How can a small helical protein grip a surface that mixes charged and oily groups? Burying a charge costs hydration, so a binder must offer it a partner while covering the hydrophobic patches nearby. That is the problem posed by this site on [ribosomal protein bS18]-alanine N-acetyltransferase from an Oscillospiraceae bacterium, here approached with a 64-residue minibinder. All structures and binding effects below come from computer modelling, and none is measured.

Target sequence: MSRIDEIYYAEKCCFGEPWSLAMLESEIENPLSFIETVRRDEKTVGYALGRVVADEAELLKICVLCDYRRQGIAEKMLLELLAKMREKGAAACYLEVRSRNLPAISLYKRFGFAEVGLRKNYYHDDDAVLMKKEL

Starting binder: SREQELYRRVVRILREKFPDASARNRAGVIDEAIEEGLSAYFGMTDEELEEAIGEILERVRAAQ

Predicted starting complex, target first:
């Protein structure tokens, strides 16, 4: 399985409405974007995508395969993404997360993100909480 | 630069005038503007830019 296929596998495992393989490839090749991956046992077990436009960053995707959770992998990727976003000149990082995803919201709060809004019915069966961190 | 200032304007308009746009929608608007050539937007007023962004956003949503 190629590295992009491993990322796509993780995407399908982590999200109810996954991006297509073509969308992932396009984003990874985009000069405004950057990716962090974590490998264990010669496979990709987590990945995260960020983007910086002007002075604003977006955390677009972050996931860790279920069997590898609670090992600090998401935290490591998030620290690396935030450092890269600062290096690229971002003053703030934004993200959108399911309102029911309490573990992710808790993680983001520990990293200094605060809730700044709500997008009702953004997901099929849930709202999106909008969160922001000053960088 | 003119490009960075344009990006700041586009990002601001997306957040203020199109708050229902997702992160993926906003990324798509930026990508389409780059593909068309950013210089096409440099001389626009904020009203003209908002209209252009709205048209791009419609196409992006249809494609996503």
């Amino acid at each position: 399985m190629s590295r992009i296929d491993e990322i796509y596998y993780a995407e399908k495992c982590c999200f109810g409405e996954p991006w297509s393989l073509a969308m992932l490839e396009s984003e990874i090749e985009n000069p405004l974007s950057f990716i962090e991956t974590v490998r264990r046992d010669e496979k990709t077990v987590g990945y995260a995508l960020g983007r910086v436009v002007a002075d604003e960053a977006e955390l677009l995707k972050i996931c860790v395969l279920c069997d590898y959770r609670r090992q600090g992998i998401a935290e490591k990727m998030l620290l690396e993404l935030l450092a890269k976003m600062r290096e690229k000149g971002a003053a703030a990082c934004y993200l959108e997360v399911r309102s029911r995803n309490l573990p992710a919201i808790s993680l983001y709060k520990r990293f200094g993100f605060a809730e700044v809004g709500l997008r009702k019915n953004y997901y099929h069966d849930d709202d999106a909480v909008l969160m922001k961190k000053e960088l | 630069s003119r490009e960075q200032e344009l990006y700041r304007r586009v990002v601001r308009i997306l957040r203020e005038k199109f708050p229902d746009a997702s992160a993926r929608n906003r990324a798509g608007v930026i990508d389409e503007a780059i593909e068309e050539g950013l210089s096409a937007y440099f001389g626009m007023t904020d009203e003209e830019l908002e209209e252009a962004i709205g048209e791009i956003l419609e196409r992006v949503r249809a494609a996503q």

Each design mutates the parent sequence, meaning the best binder so far, and is compared with it. The starting binder is the first parent.

## Design 1

What does A27P do in the binder's second helix? Predicted affinity falls sharply. A27 lies against target R51 and hydrogen-bonds to it through the backbone, whereas the proline variant has no reliable docking arrangement. Proline lacks an amide hydrogen and restricts the backbone, so it probably distorts this helix.

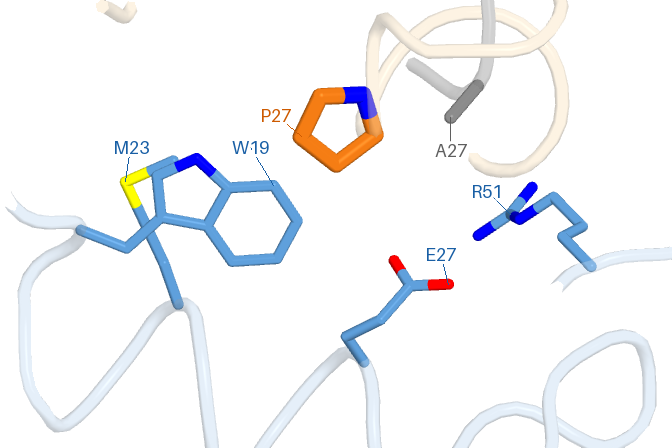
A27P, overlaid on the parent's pose near target W19, M23, E27 and R51, with the old side chain gray, the new one orange and target residues blue. Here and below, any dashes link polar atoms that lie close in one sampled model; the description keeps to bonds found in a majority of the models.

## Design 2

How does R24L, in the same helix, affect binding? Predicted binding is essentially unchanged, and the parent stays. R24 rests on target W19 and M23 and forms a salt bridge with E27, but also sits near the positive R51. Leucine keeps the hydrophobic contacts and sheds both attraction and repulsion, which may roughly cancel.

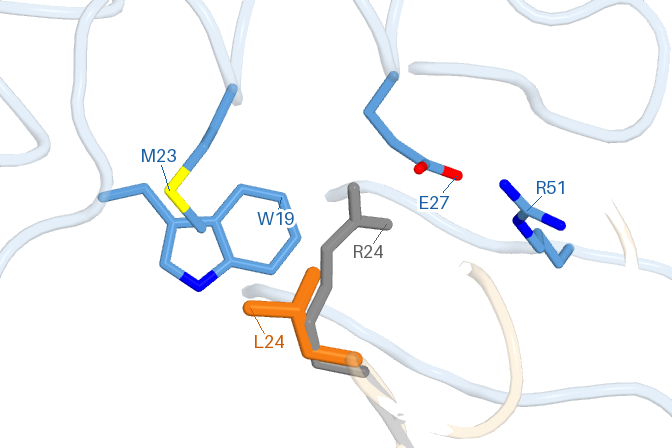
R24L beside target W19, M23, E27 and R51.

## Design 3

What follows from R15F in the first helix? The result is a large predicted loss. R15 lies against target E56 and Y94 and forms salt bridges with E56 and E58. With phenylalanine, the model cannot place the binder with confidence, plausibly because a neutral ring leaves those carboxylates without their partner.

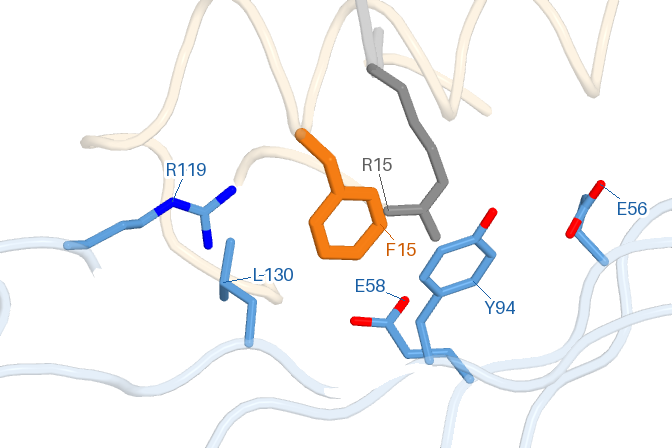
R15F with target E56, E58 and Y94.

## Design 4

How does the binder fare with R26L in the second helix? This mutation is expected to reduce affinity greatly. R26 pairs with target E58 and E96, despite the positive R119 nearby, and the leucine variant has no dependable pose. Losing the salt bridges appears to cost far more than relieving the repulsion returns.

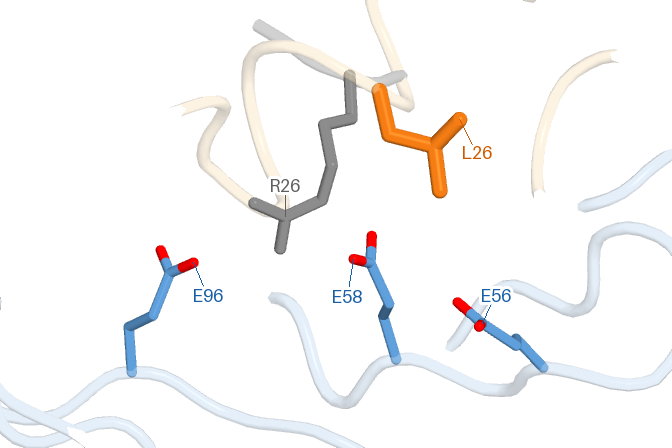
R26L facing target E58 and E96.

## Design 5

What happens with R24D? It is predicted to be severely damaging, and no convincing complex emerges. Aspartate is too short and polar to cover target W19 and M23 as arginine does, and it would face E27 with a like charge. Both effects may contribute, and the nearby R51 apparently offers no rescue.

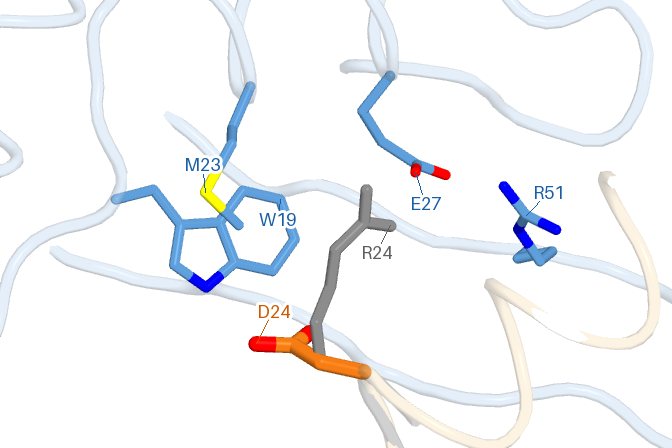
R24D, overlaid on the parent's pose near target W19, M23, E27 and R51.

## Design 6

And R24S? Predicted binding is reduced, though less than with aspartate. Serine only grazes target W19 and M23 and makes no salt bridge to E27. Leucine also lacks that bridge yet is tolerated, so the likely problem is poor coverage of the hydrophobic patch.

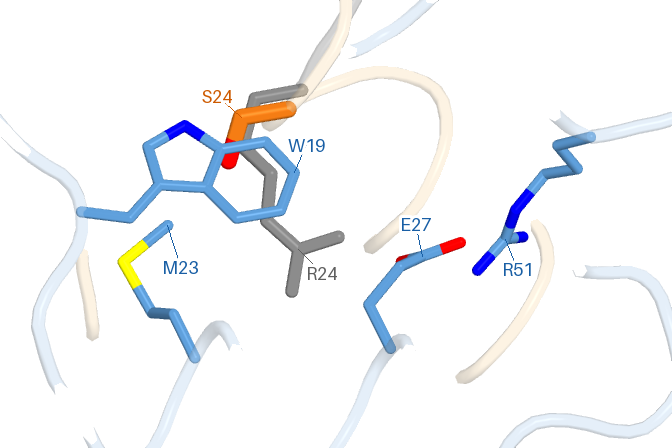
R24S near target W19 and M23.

## Design 7

What is the effect of A21V+R26W? Predicted affinity drops steeply, and the binder's placement becomes uncertain. In the parent, the backbone of loop residue A21 hydrogen-bonds to target R119, while R26 pairs with E58 and E96. Tryptophan cannot replace those salt bridges, which fits the R26L result, but the valine's share is unknown.

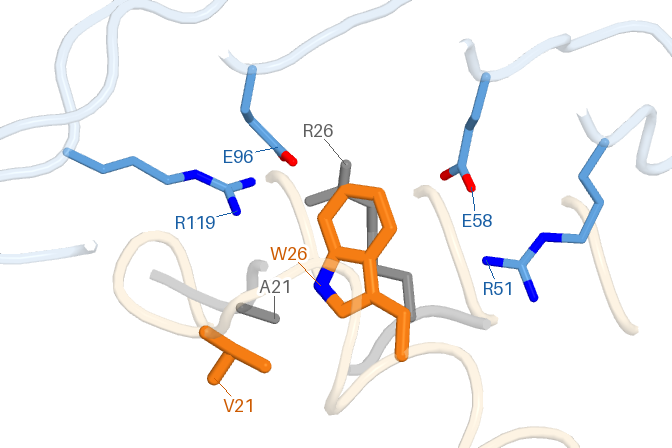
The A21V+R26W design, showing R26W and A21V with target E58, E96 and R119.

## Design 8

What does V11N do in the first helix? It gives a predicted gain and becomes the parent sequence. V11 simply rests against target V53 and E56. Asparagine keeps the E56 contact and hydrogen-bonds to D55 and the backbone of V53, suggesting that a small amide suits this polar stretch. Elsewhere, binder Q4 gains contact with target A54, while binder A27 loses its backbone hydrogen bond to R51.

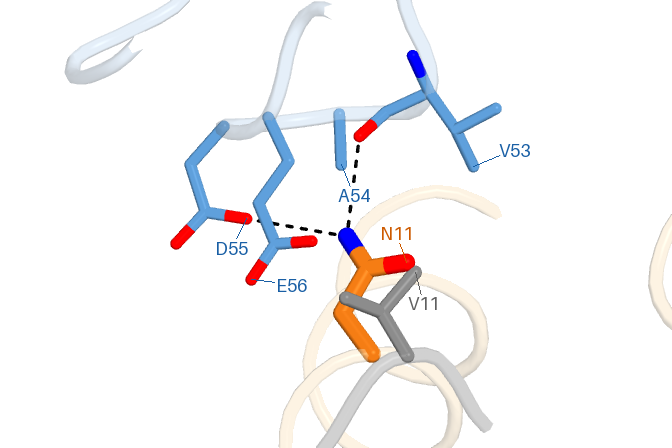
V11N alongside target V53, A54, D55 and E56.

## Design 9

How does Y7L, one helical turn away, compare? Predicted affinity rises, and this design is the new parent. Tyrosine and leucine both lie against target V53, so the contacts alone do not explain the gain. A smaller aliphatic side chain may simply fit better.

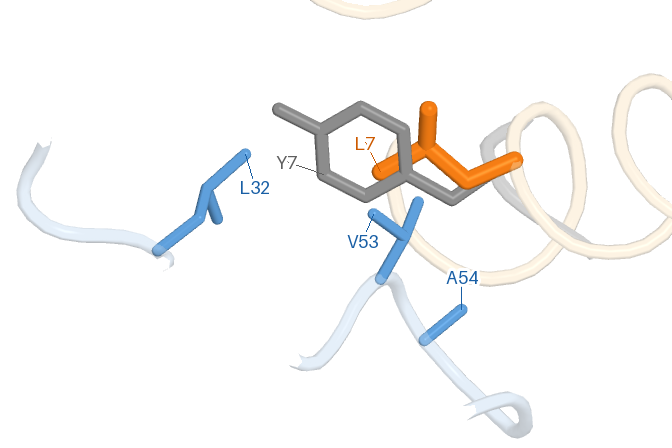
Y7L near target L32, V53 and A54.

## Design 10

What comes of S22N, in the loop between the first and second helices? It is predicted to be tolerated but brings no advantage, so it is not kept. Asparagine sits against target Y122 just as serine does, and its amide finds no new hydrogen bond to the target.

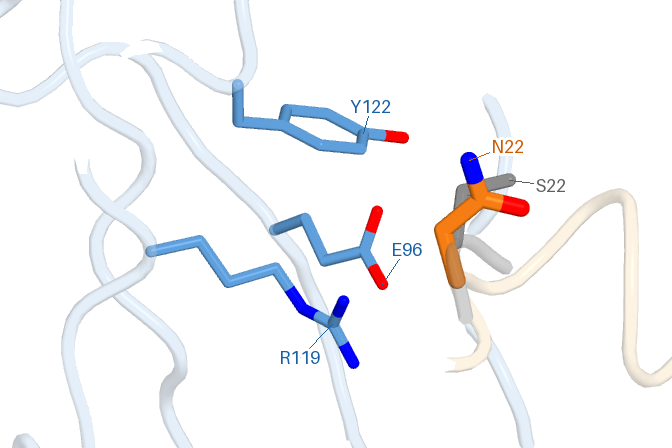
S22N with target E96, R119 and Y122.

## Design 11

What does R8N change in the first helix? Predicted binding stays about level, and the parent is retained. R8 leans on target D55, and asparagine adds hydrogen bonds to that residue, including its backbone. However, binder N11 loses its own bond to D55, so the design may merely exchange one partner for another.

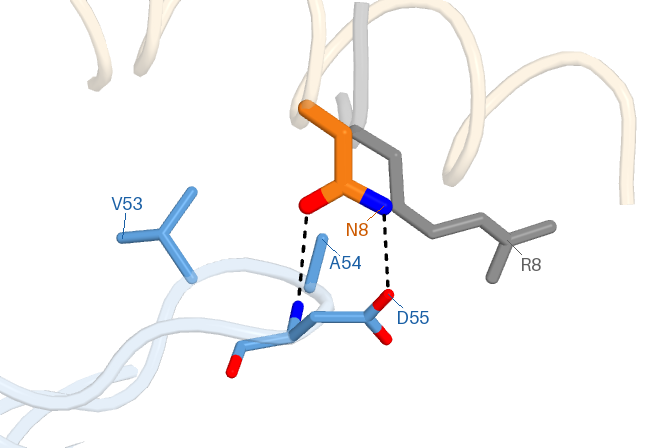
R8N beside target V53, A54 and D55.

## Design 12

What is the outcome of L7K? A large loss is predicted. Leucine covers target V53, but with lysine the model finds no trustworthy binding position. Since both tyrosine and leucine are accommodated here, the likely cause is the cost of placing a charge against a hydrophobic surface.

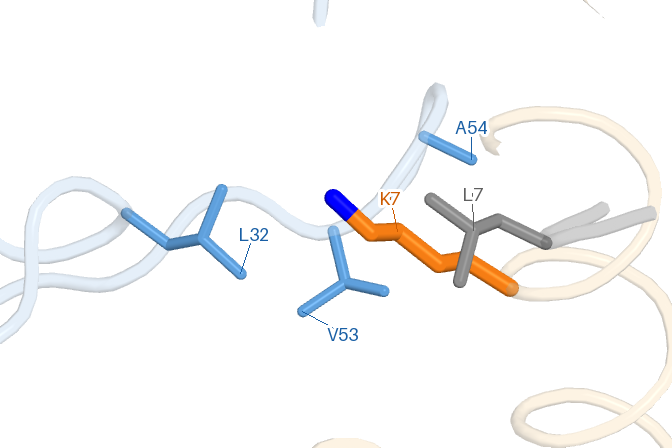
L7K near target L32, V53 and A54.

## Design 13

What about A40L+E51A, in the binder's third and fourth helices? Predicted affinity holds roughly steady, and neither mutation is carried forward. Neither position makes lasting contact with the target before or after the change, which probably explains the lack of effect.

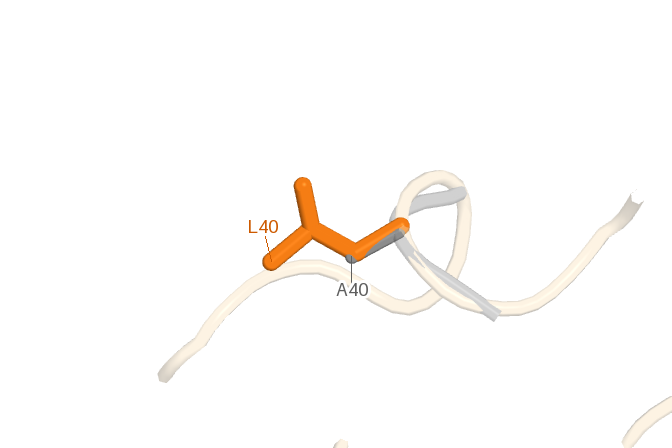
A40L from the A40L+E51A design, with no target residue close enough to draw.

## Design 14

How does R24L+I30V perform in the second helix? The pair is expected to enhance affinity, and both mutations enter the parent sequence. By now R24 touches only target M23, without its earlier salt bridge, whereas leucine covers W19 as well. Binder V30 meets target V53, as I30 does. The wider hydrophobic coverage may help, but this comparison cannot divide the credit.

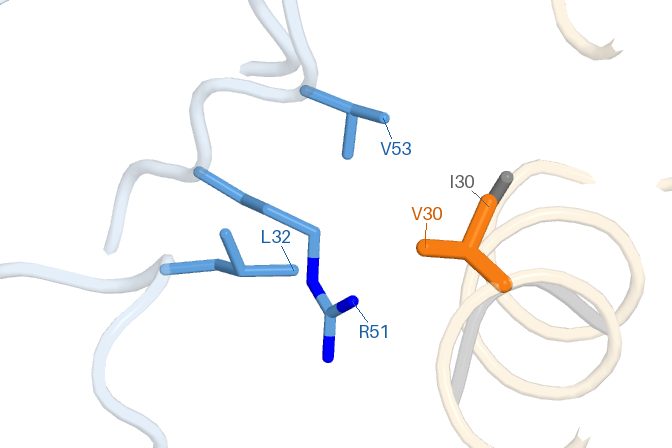
I30V from the R24L+I30V design, near target L32, R51 and V53.

## Design 15

What does N11Q do? Predicted binding is greatly reduced. Glutamine touches target V53 but loses asparagine's hydrogen bonds to D55 and the V53 backbone, along with the E56 contact. Binder Q4 also leaves target A54. The amide is the same, so the extra methylene probably carries it out of position.

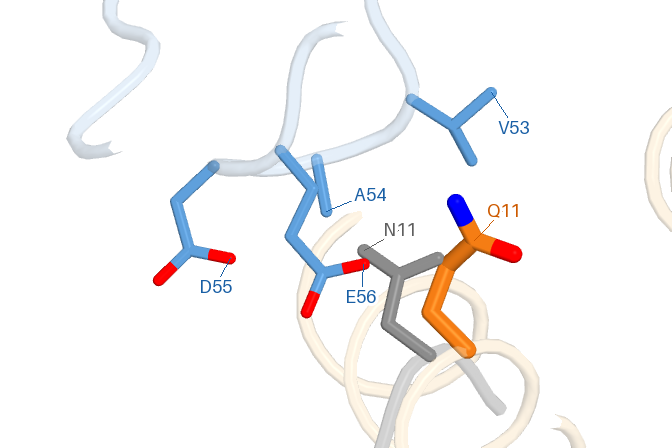
N11Q alongside target V53, D55 and E56.

## Design 16

What happens when V30I restores the original residue? Predicted binding is about the same, so valine stays. Either side chain rests on target V53. This suggests that R24L supplies most of the gain in design 14, even though it is neutral in the starting binder, where arginine has more contacts to give up.

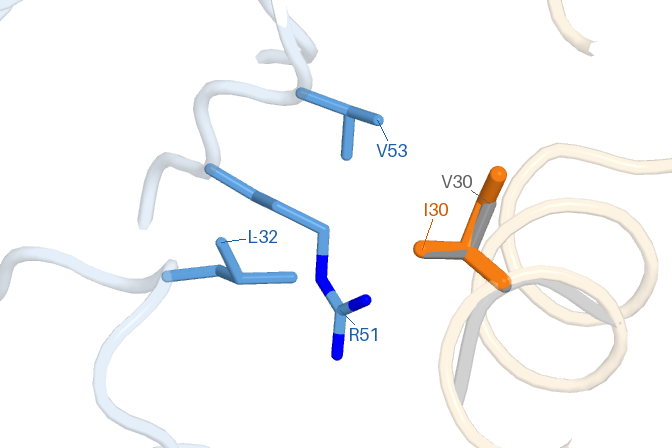
V30I near target L32, R51 and V53.

## Design 17

How does N11Y+S22V fare? The combination is predicted to be highly damaging. Tyrosine touches target V53 and E58 without asparagine's hydrogen bonds, while valine keeps serine's contact with Y122. The binder shifts: its R15 no longer lies against target E56, and its A23 loses both the E58 contact and a backbone hydrogen bond to E96. The bulky tyrosine is a plausible cause, given N11Q, but neither mutation is tested alone.

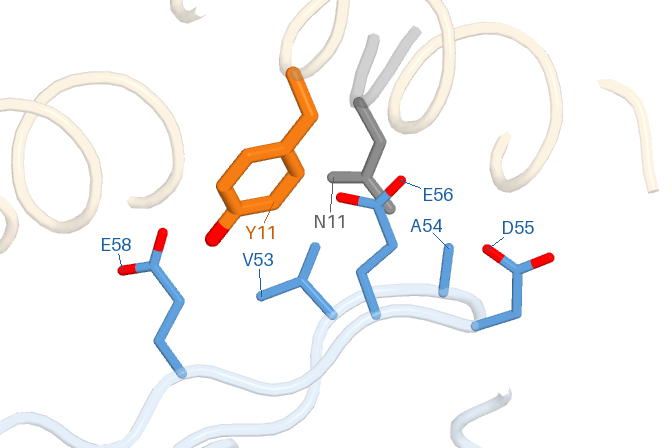
N11Y from the N11Y+S22V design, with target V53, D55, E56 and E58.

## Design 18

What results from Q4V+A27Q, in the first and second helices? Predicted affinity falls, and the parent stands. V4 scarcely reaches target A54, which Q4 rests against. Q27 keeps alanine's contact with target R51 and extends to L60, but binder L24 loses touch with M23. Weaker packing at position 4, crowding at position 27 or both could be responsible.

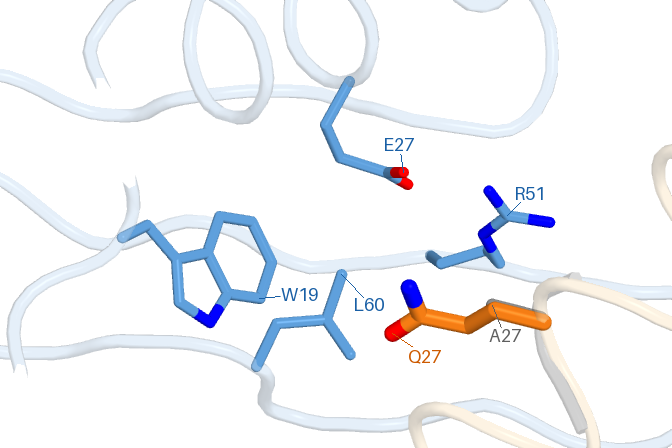
A27Q from the Q4V+A27Q design, near target W19, E27, R51 and L60.

## The resulting binder

The best overall is design 14, which carries Y7L+V11N+R24L+I30V. Its predicted binding is far better than that of the starting binder, and its interface is modelled with confidence.

Final binder: SREQELLRRVNRILREKFPDASALNRAGVVDEAIEEGLSAYFGMTDEELEEAIGEILERVRAAQ

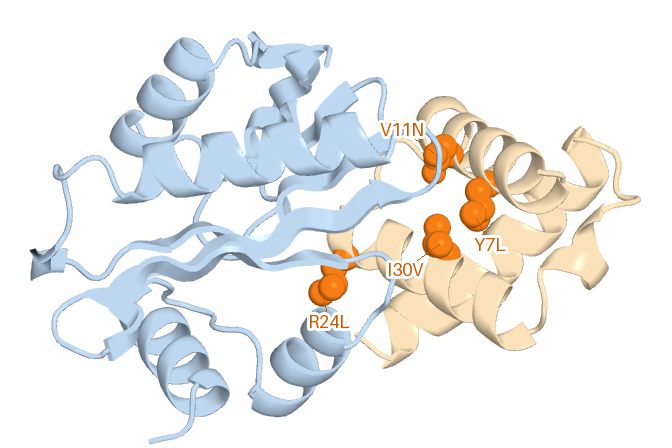
The whole final complex, with the target pale blue, the binder pale orange and side chains that differ from the start as orange spheres.

## What the target wants

The predictions favor arginine at binder positions 15 and 26, facing the acidic cluster of target E56, E58 and E96. At position 11 they favor asparagine, whose short amide reaches target D55 and the V53 backbone. Hydrophobic coverage comes from leucine at 7 and valine or isoleucine at 30, against target V53, and from leucine at 24, against W19 and M23.

Supporting contacts in the model include binder P19 and D20, whose backbones bond to target R119, and binder A23, whose backbone bonds to E96. Binder D31 pairs with target R51 and hydrogen-bonds to N30. Positions 8 and 22 accept asparagine without predicted benefit.

The predictions argue against hydrophobic replacements for R15 or R26, lysine at 7, longer side chains at 11, serine or aspartate at 24, and proline at 27, where alanine remains the best-supported choice.